User: What is the target, and where is the site?

Reply: It is the catalytic subunit of a crustacean molybdopterin synthase, an enzyme of molybdenum cofactor synthesis. The site spans several strands and the neighboring helices and loops, mixing aromatic and charged side chains. All structures and outcomes here are computed, and none is measured.

User: The target sequence is: MNSILLTHEKLDIAKIERSVTDSGTGATSIFIGTTRDHFHNRKVKKLSYEAYESMAVKEIEKLCSDTRKTWNIINIAVHHRLGDVPVKEVSVVIAASSAHRKESLAAINYLIDNLKAKVPIWKKEIYEDGYSEWKANCDCNWVPKNHK

The starting antibody Fv, numbered sequentially along each chain, is: VH: EVKLHQSGAELVNPGASVKISCKAPGYNFNSNFMEWVKQRPGHGLEWIGEIDRSDGSTNYNEKFKDKATFTADTSSNTAYMQLSSLTSDDSAVYYCAKIAFLYWGQGTTVTVSS VL: DIELTQSPSSMYASLGERVTITCKASQDVGLNLNWFQQKPGKSPKTLIYHTKRLADGVPSRFSGSGSGQDYSLIISSLEFEDMGIYYCLQIDDYPYTFGGGTKLELK

A model of the two together, with the target as the first chain:
Amino acid sequence: MNSILLTHEKLDIAKIERSVTDSGTGATSIFIGTTRDHFHNRKVKKLSYEAYESMAVKEIEKLCSDTRKTWNIINIAVHHRLGDVPVKEVSVVIAASSAHRKESLAAINYLIDNLKAKVPIWKKEIYEDGYSEWKANCDCNWVPKNHK
Amino acid sequence: EVKLHQSGAELVNPGASVKISCKAPGYNFNSNFMEWVKQRPGHGLEWIGEIDRSDGSTNYNEKFKDKATFTADTSSNTAYMQLSSLTSDDSAVYYCAKIAFLYWGQGTTVTVSS
Amino acid sequence: DIELTQSPSSMYASLGERVTITCKASQDVGLNLNWFQQKPGKSPKTLIYHTKRLADGVPSRFSGSGSGQDYSLIISSLEFEDMGIYYCLQIDDYPYTFGGGTKLELK
């Protein structure tokens, strides 16, 4: 089962965790992305997210399918919040369940890296230091060329 | 699917103002930002600026900050651009766009006579 | 301002030909470059987002590439319906800026 959600509502981590639980689950791995109070040496007030929603859902479905071709995963959830996400609040939750920890840990790493690289979600950074600046998508800079 | 609908073509006198509307037809569309773009022959495409529908904040291209004024009506999911003190240089097709320019309005032709 | 320089400004190509259009940015814009097509009297149609990702409904003959300051739109096998003007757009930093366009005509 794949649970994919783009929502302006706050994400419910406990509900998402329960949704991927199965009687055959020996491990569940979860990634929780939150708004930090600093980004590139600036104090962040909040982030604002927008998505090309039809394509984002399509790309996330493809990522889930590709993940299952590589690892034996029971359930996957990929939930992303849209609109304003204040400091300390959750922007994204990815959960994957499997019989053993190796598969769910590998799947989470693959899912978050490719979500940031391939899925059409953009963010605007709003800073506390007396001005704000829309900056498309610093998360897109997590592709390998930007990690050197 | 999101479709952006712009107001109709305008023929206006120099020195007048014009107000162009842009709305998503029939949908509860939650995206915050609306972008505005000018297109005329010989000058290509120029970003005019954007409005954040959620709080009314704006970012203007410095070139247009004394020409364009953005507003939004959140209850009707409609954004507006007013162009003031029109001259022949303002004759162009104006577009709205959303979601990192993935969705575009049909364009509004403004013709300043003279 | 980030300047985008497209090359060529216009070109003729034959059906089935591989076409490459380039966009050179005055600084690295990473994945924040889009490509769109515009036909006469029509609004722009976005082809590529995130430098290399196809928008929904865009034929697989289109592809995008780029790193650093050099970006390309590639049509692997030109079709008649591909005639029009192609633009790059950066959304990495304000003000957002467009390339000057590349007019693609049938030879």
């Amino acid at each position: 089962m794949n649970s994919i959600l783009l929502t302006h509502e706050k994400l419910d981590i406990a509900k998402i965790e329960r949704s991927v639980t199965d009687s055959g689950t020996g491990a569940t791995s979860i990634f929780i992305g939150t708004t930090r109070d600093h980004f590139h040496n600036r104090k962040v007030k909040k982030l604002s997210y927008e998505a090309y929603e039809s394509m984002a859902v399509k790309e996330i479905e493809k990522l889930c399918s590709d993940t299952r071709k590589t690892w034996n995963i029971i359930n996957i959830a990929v939930h992303h919040r849209l609109g304003d996400v204040p400091v300390k609040e959750v922007s994204v939750v990815i959960a994957a369940s499997s019989a053993h920890r190796k598969e769910s840990l590998a799947a989470i790493n693959y899912l978050i890296d490719n979500l940031k690289a391939k899925v059409p979600i953009w963010k605007k950074e709003i800073y506390e230091d007396g001005y704000s600046e829309w900056k498309a998508n610093c998360d897109c800079n997590w592709v390998p060329k930007n990690h050197k | 699917e999101v479709k952006l609908h712009q107001s109709g073509a305008e023929l206006v006198n120099p020195g007048a103002s014009v107000k162009i509307s842009c709305k998503a037809p029939g949908y509860n569309f939650n995206s915050n930002f609306m972008e505005w773009v000018k297109q005329r022959p010989g000058h290509g495409l120029e970003w005019i600026g954007e409005i954040d529908r959620s709080d009314g904040s704006t970012n203007y291209n410095e070139k247009f900050k004394d020409k364009a004024t953005f507003t939004a009506d959140t209850s009707s999911n409609t954004a507006y651009m007013q162009l003031s003190s029109l001259t022949s240089d303002d004759s162009a097709v104006y577009y709205c766009a959303k979601i990192a320019f993935l969705y575009w309005g049909q364009g509004t032709t403004v013709t300043v006579s003279s | 301002d980030i300047e985008l320089t497209q090359s060529p400004s216009s070109m003729y190509a034959s059906l089935g030909e591989r076409v490459t259009i380039t966009c050179k940015a005055s600084q690295d814009v990473g994945l924040n470059l889009n490509w769109f097509q515009q036909k006469p009297g029509k609004s722009p149609k976005t082809l590529i987002y995130h430098t290399k990702r196809l928008a929904d409904g865009v034929p697989s003959r289109f592809s995008g590439s780029g790193s650093g300051q050099d970006y390309s739109l590639i049509i692997s096998s030109l079709e008649f319906e591909d005639m029009g003007i192609y633009y790059c757009l950066q959304i990495d930093d304000y003000p957002y800026t467009f390339g000057g366009g590349t007019k693609l005509e049938l030879k």

Each trial is compared with the parent, the best design so far. What happens with VL Ile91→Glu and VL Tyr96→Leu?

Reply: The pair ranks lower and is dropped. It adds a charge to CDR-L3 and removes an aromatic ring, but neither the start nor this variant has a reliable pose, so contacts cannot explain the result. From here on, binder residues carry VH or VL, and residues without a chain label are the target's.

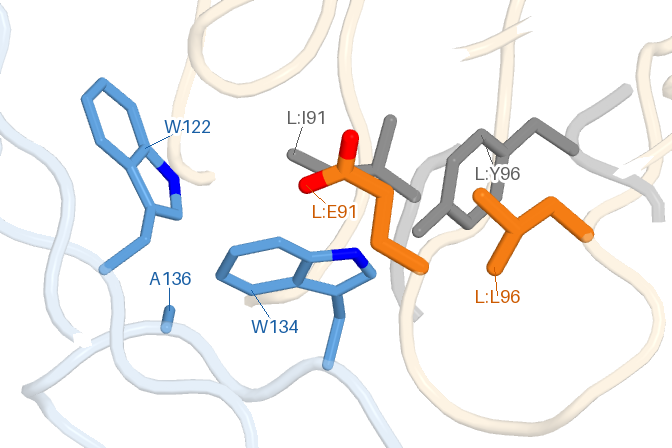
VL Ile91→Glu and VL Tyr96→Leu near Trp122, Trp134 and Ala136, with old side chains gray, new ones orange and target residues blue. Throughout, dashed lines are the polar contacts of just the one model drawn; a bond that most other predictions lack is treated as absent in the text.

User: What about VL Tyr49→Phe?

Reply: Predicted binding is unchanged, so the start remains the parent. This framework position loses only a hydroxyl. The model now places its ring against Tyr52, Met55, Pro120 and Trp122, a largely nonpolar patch, though that brings no gain in rank.

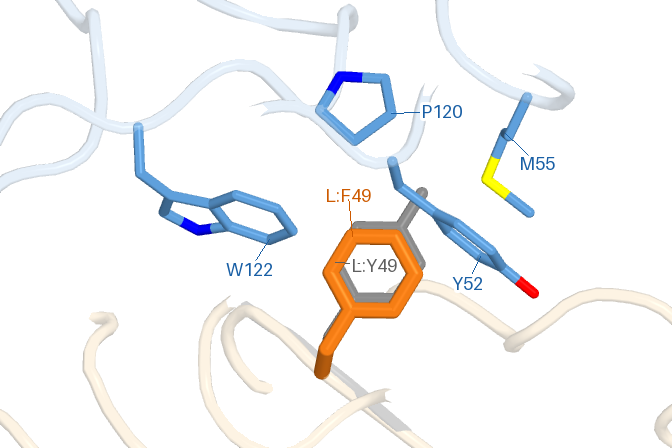
VL Tyr49→Phe near Tyr52, Met55, Pro120 and Trp122, with the old binder overlaid on the new pose.

User: And VH Asn32→Gly with VH Ile99→Arg?

Reply: This variant underperforms in silico and is set aside. CDR-H1 loses an amide and CDR-H3 gains a long cation, but with no dependable pose before or after, the cause is unclear.

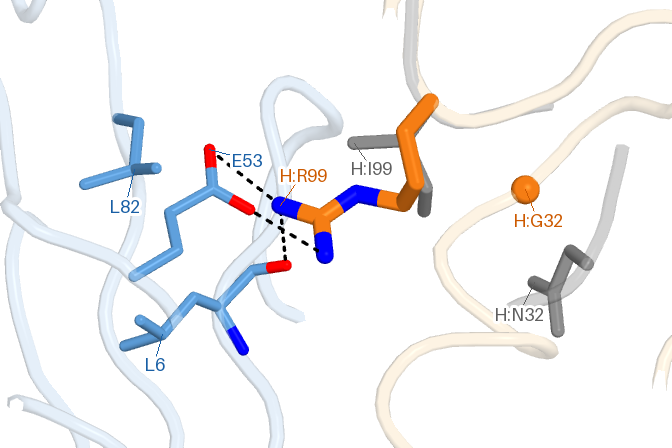
VH Asn32→Gly and VH Ile99→Arg near Leu6, Glu53 and Leu82, with the old binder overlaid on the new pose.

User: How does VH Ala100→Gln do?

Reply: It ranks far higher and becomes the parent. The complex now has a well-defined pose, in which this CDR-H3 glutamine hydrogen-bonds to Glu50 through both backbone and side chain while resting against Trp122. Alanine has neither that reach nor an amide, so glutamine probably anchors the loop by serving the acid and the ring together.

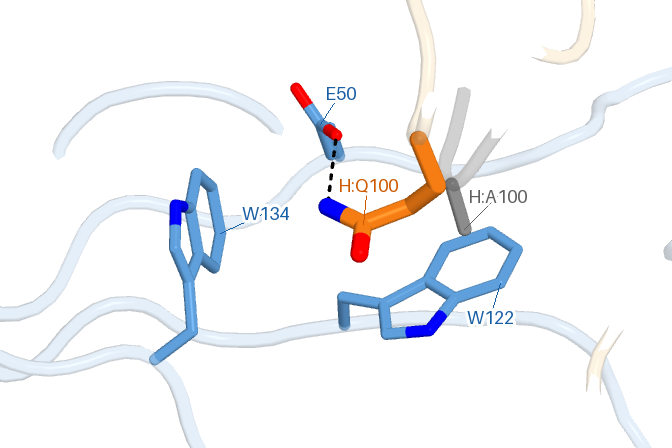
VH Ala100→Gln beside Glu50, Trp122 and Trp134.

User: What comes of VL Leu31→Thr with VL Tyr49→Asp?

Reply: Predicted binding is sharply reduced, and the parent stays. The pose becomes uncertain again. VL Leu31 in CDR-L1 has no stable contact to lose, whereas VL Tyr49 lies against Tyr52, Pro120 and Trp122. A small acid on that nonpolar patch is the likelier cause, though the swaps are not separated.

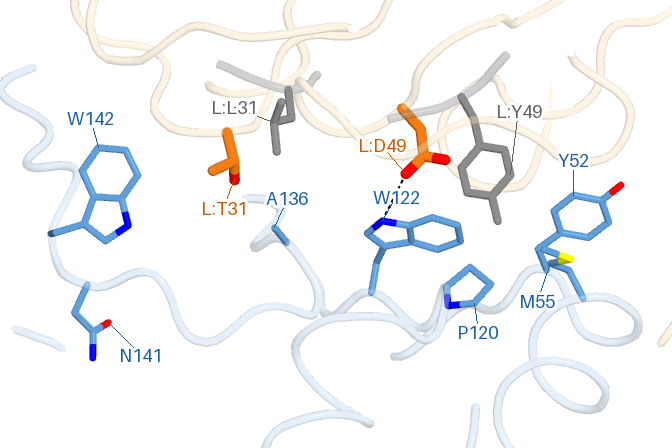
VL Leu31→Thr and VL Tyr49→Asp, with target residues including Tyr52, Pro120, Trp122 and Trp142.

User: And VL His50→Ser with VL Arg53→Lys?

Reply: Together they outperform the parent in silico and are carried forward. In CDR-L2, serine grazes Trp122, where histidine makes no lasting contact. Arginine at VL 53 hydrogen-bonds to the backbone of Ala117 and Lys118 and leans on the latter, while lysine keeps just the bond to Lys118. Smaller side chains may fit better here, but the contacts do not clearly explain the gain.

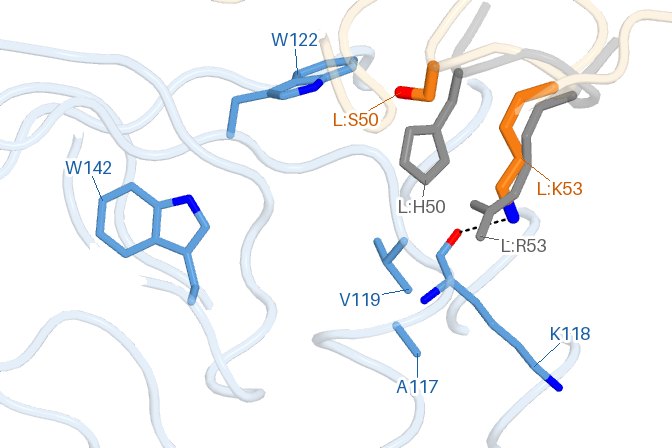
VL His50→Ser and VL Arg53→Lys near Ala117, Lys118, Val119 and Trp122.

User: What do VL Asp92→Lys and VL Asp93→Ile do?

Reply: Predicted binding is improved, making this the new parent. The CDR-L3 aspartates both meet Lys145, VL Asp92 through a salt bridge. VL Lys92 pairs with Glu133 instead, and VL Ile93 finds no steady partner. VL Ser50 also gains a hydrogen bond to Trp122. Bridging to an acid on the strand may seat the loop better, although either swap could contribute.

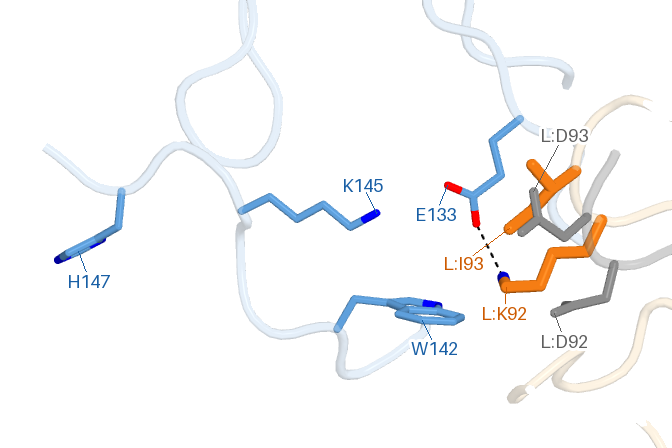
VL Asp92→Lys and VL Asp93→Ile near Glu133, Trp142, Lys145 and His147.

User: How about VH Gln100→Ile with VL Asp28→Arg?

Reply: The design ranks lower and is not kept. Isoleucine contacts Trp122 and Trp134 but gives up glutamine's hydrogen bonds to Glu50. In CDR-L1, arginine loses the aspartate's faint touch on Trp142. New bonds from VH Asn32 and VH Phe33 to Glu50, and from VH Ser54 to Lys46, do not compensate, which suggests that the amide matters.

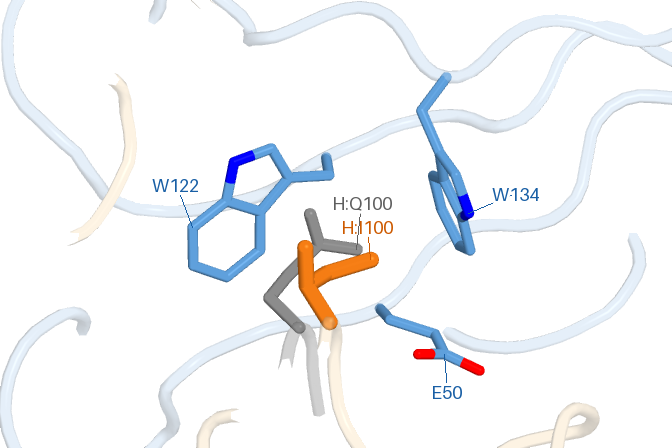
VH Gln100→Ile beside Glu50, Trp122 and Trp134.

User: And VH Ile99→Leu with VL Lys92→Ser?

Reply: They underperform badly in silico, leaving the parent in place. Leucine extends isoleucine's contact with Glu50 to Ala51, Tyr52 and Trp122. Serine, however, only brushes Glu133, and VH Asn32 loses its hydrogen bond to Ser48. The missing salt bridge is a plausible cost, but leucine may share the blame.

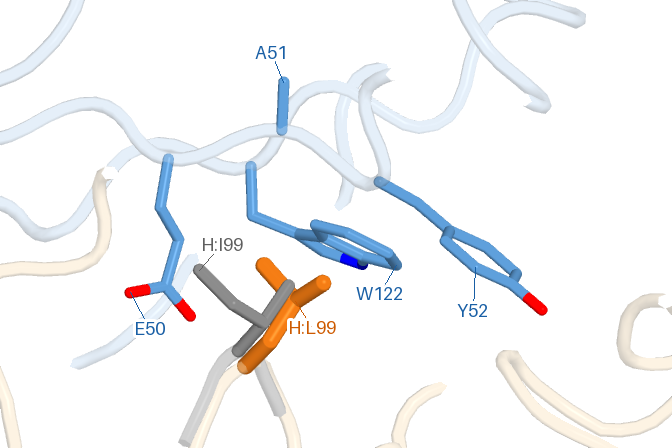
VH Ile99→Leu beside Glu50, Ala51, Tyr52 and Trp122.

User: What about VH Leu102→Pro with VL Tyr49→Trp?

Reply: This pair ranks far lower and is discarded. Both original residues sit against Tyr52 and Trp122, with VL Tyr49 also reaching Pro120, and after the swaps no reliable pose remains. Proline may distort CDR-H3, tryptophan may crowd the shared patch, or both.

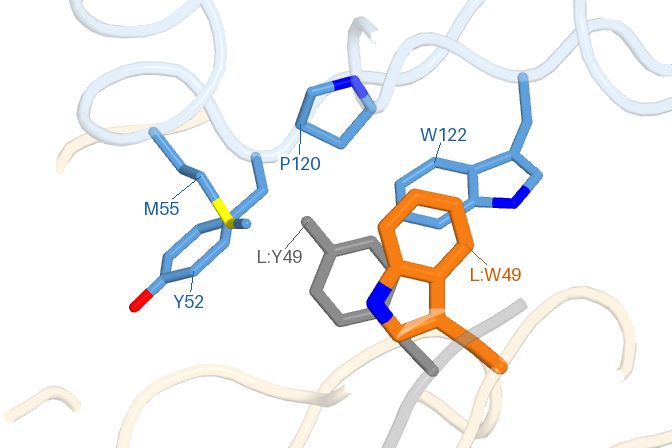
VL Tyr49→Trp beside Tyr52, Met55, Pro120 and Trp122.

User: How do VH Phe33→Asp and VL Tyr94→Thr fare?

Reply: Predicted binding is greatly reduced, so neither is retained. The CDR-H1 phenylalanine covers Ser48, Lys124 and Trp134. Aspartate forms a salt bridge with Lys124 but sits near the like-charged Glu50. Threonine loses the CDR-L3 tyrosine's hydrogen bond to Lys124 and merely skims Tyr131 and Ser132. VH Ile99 also leaves Glu50, and VH Asp55 nears Asp84. The new bridge apparently cannot offset the lost rings and added repulsion.

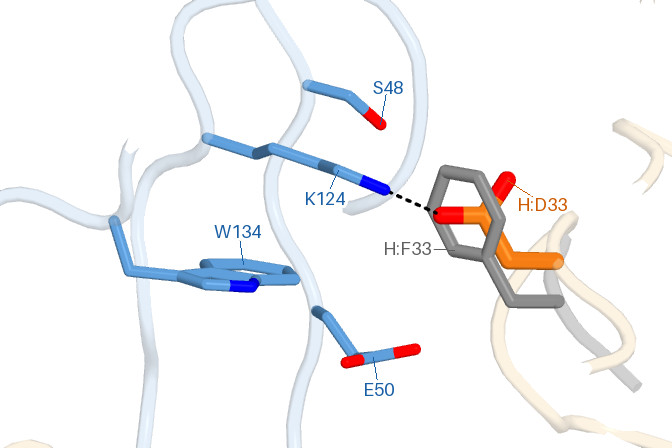
VH Phe33→Asp beside Ser48, Glu50, Lys124 and Trp134.

User: And VH Phe29→Ser with VH Leu102→Ile?

Reply: The variant ranks higher and takes over as parent. VH 29 in CDR-H1 has no stable target contact either way, and isoleucine keeps leucine's partners, Tyr52 and Trp122. The gains appear elsewhere: VH Ser54 hydrogen-bonds to Lys46, VL Leu31 meets Ala136, and VL Lys92 forms a backbone-to-backbone bond with Trp134. A subtle reseating seems likely, and neither swap can be credited alone.

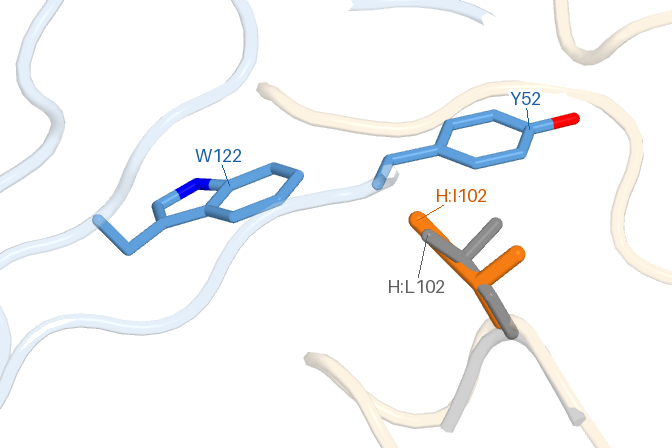
VH Leu102→Ile beside Tyr52 and Trp122.

User: What follows from VH Phe33→Tyr with VH Ile99→Ser?

Reply: The result ranks much lower, and the parent holds. Tyrosine keeps Lys124 and Trp134, trading Ser48 for contact and a backbone hydrogen bond with Glu50. Serine bonds to the Ala51 backbone but abandons isoleucine's packing against Glu50 and Tyr52. VL Ala55 picks up Tyr52, yet the VH Gln100 side chain loses Glu50, VH Ser54 loses Lys46, and VL Leu31 loses Ala136. The new polar groups may disturb a better arrangement.

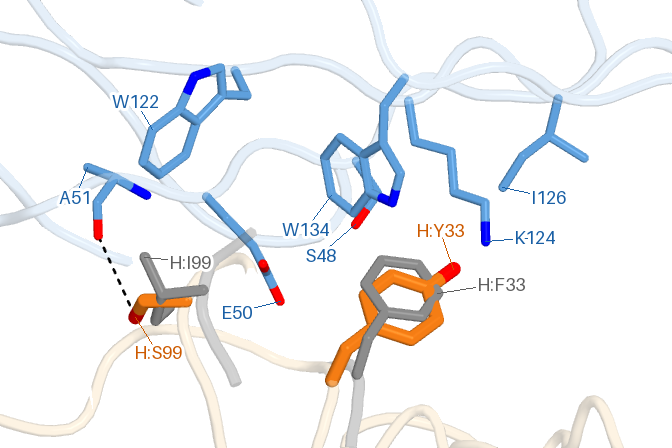
VH Phe33→Tyr and VH Ile99→Ser, with target residues including Glu50, Ala51, Lys124 and Trp134.

User: And VH Tyr27→Phe with VH Ile99→Leu?

Reply: This combination underperforms in silico and is left behind. In CDR-H1, phenylalanine loses tyrosine's contact with Glu53, and VH Asn30 loses its backbone bond to His8. Leucine adds Ala51 to Glu50 and Tyr52, while VL Leu31 and VL Lys92 lose packing against Ala136 and Glu133. Leucine again touches more in a lower-ranked design, though both times another swap accompanies it.

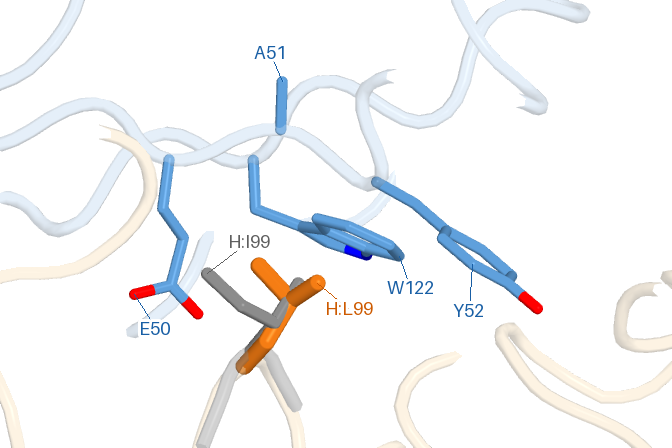
VH Ile99→Leu beside Glu50, Ala51, Tyr52 and Trp122.

User: What about VH Ile99→Lys?

Reply: Predicted binding is strongly reduced, and the swap is rejected. Lysine replaces the packing against Glu50 and Tyr52 with a salt bridge to Glu53 and a hydrogen bond to the Ala51 backbone. Despite new contacts from VH Phe33, VL Asn32 and VL Lys53, VH Gln100 loses its bonds to Glu50, and VL Leu31 leaves Ala136. This swap stands alone, and it suggests that isoleucine's compact, branched shape helps position the neighboring glutamine.

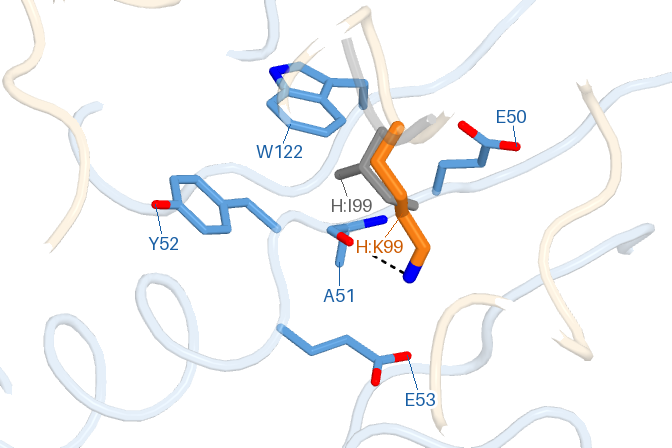
VH Ile99→Lys beside Glu50, Ala51, Tyr52, Glu53 and Trp122.

User: Which design is best overall?

Reply: The current parent, which ranks far higher than the start and has a confidently modelled interface. It carries VH Phe29→Ser, VH Ala100→Gln, VH Leu102→Ile, VL His50→Ser, VL Arg53→Lys, VL Asp92→Lys and VL Asp93→Ile.

Its sequence is: VH: EVKLHQSGAELVNPGASVKISCKAPGYNSNSNFMEWVKQRPGHGLEWIGEIDRSDGSTNYNEKFKDKATFTADTSSNTAYMQLSSLTSDDSAVYYCAKIQFIYWGQGTTVTVSS VL: DIELTQSPSSMYASLGERVTITCKASQDVGLNLNWFQQKPGKSPKTLIYSTKKLADGVPSRFSGSGSGQDYSLIISSLEFEDMGIYYCLQIKIYPYTFGGGTKLELK

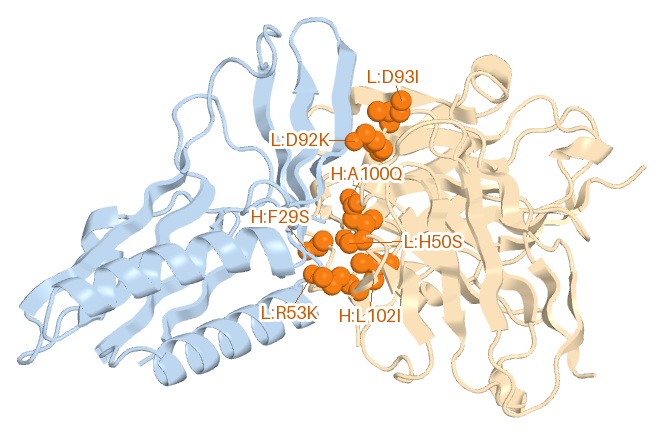
The whole final complex, with the target pale blue, the binder pale orange and side chains that differ from the start as orange spheres.

User: So what does this target want from a binder?

Reply: The predictions most clearly favor glutamine at VH 100, bonding to Glu50 and lying against Trp122, with isoleucine beside it at VH 99. Around Tyr52 and Trp122 they favor a branched nonpolar residue at VH 102 and a ring the size of tyrosine or phenylalanine at VL 49.

On evidence from paired swaps, they also favor VH Phe33 and VL Tyr94 around Lys124, lysine at VL 92 facing Glu133, and serine and lysine at VL 50 and 53. In the final model, VH Glu50 pairs with Lys124, VH Asp52 and VH Asp55 with Lys46, and VL Asp56 with Lys58, though no trial varies these acids.

The predictions argue against lysine at VH 99 and, less directly, against its other replacements, aspartate or tryptophan at VL 49, proline at VH 102, and an acid at VH 33. A new salt bridge is best avoided when it costs the packing and hydrogen bonds around the target's Glu50.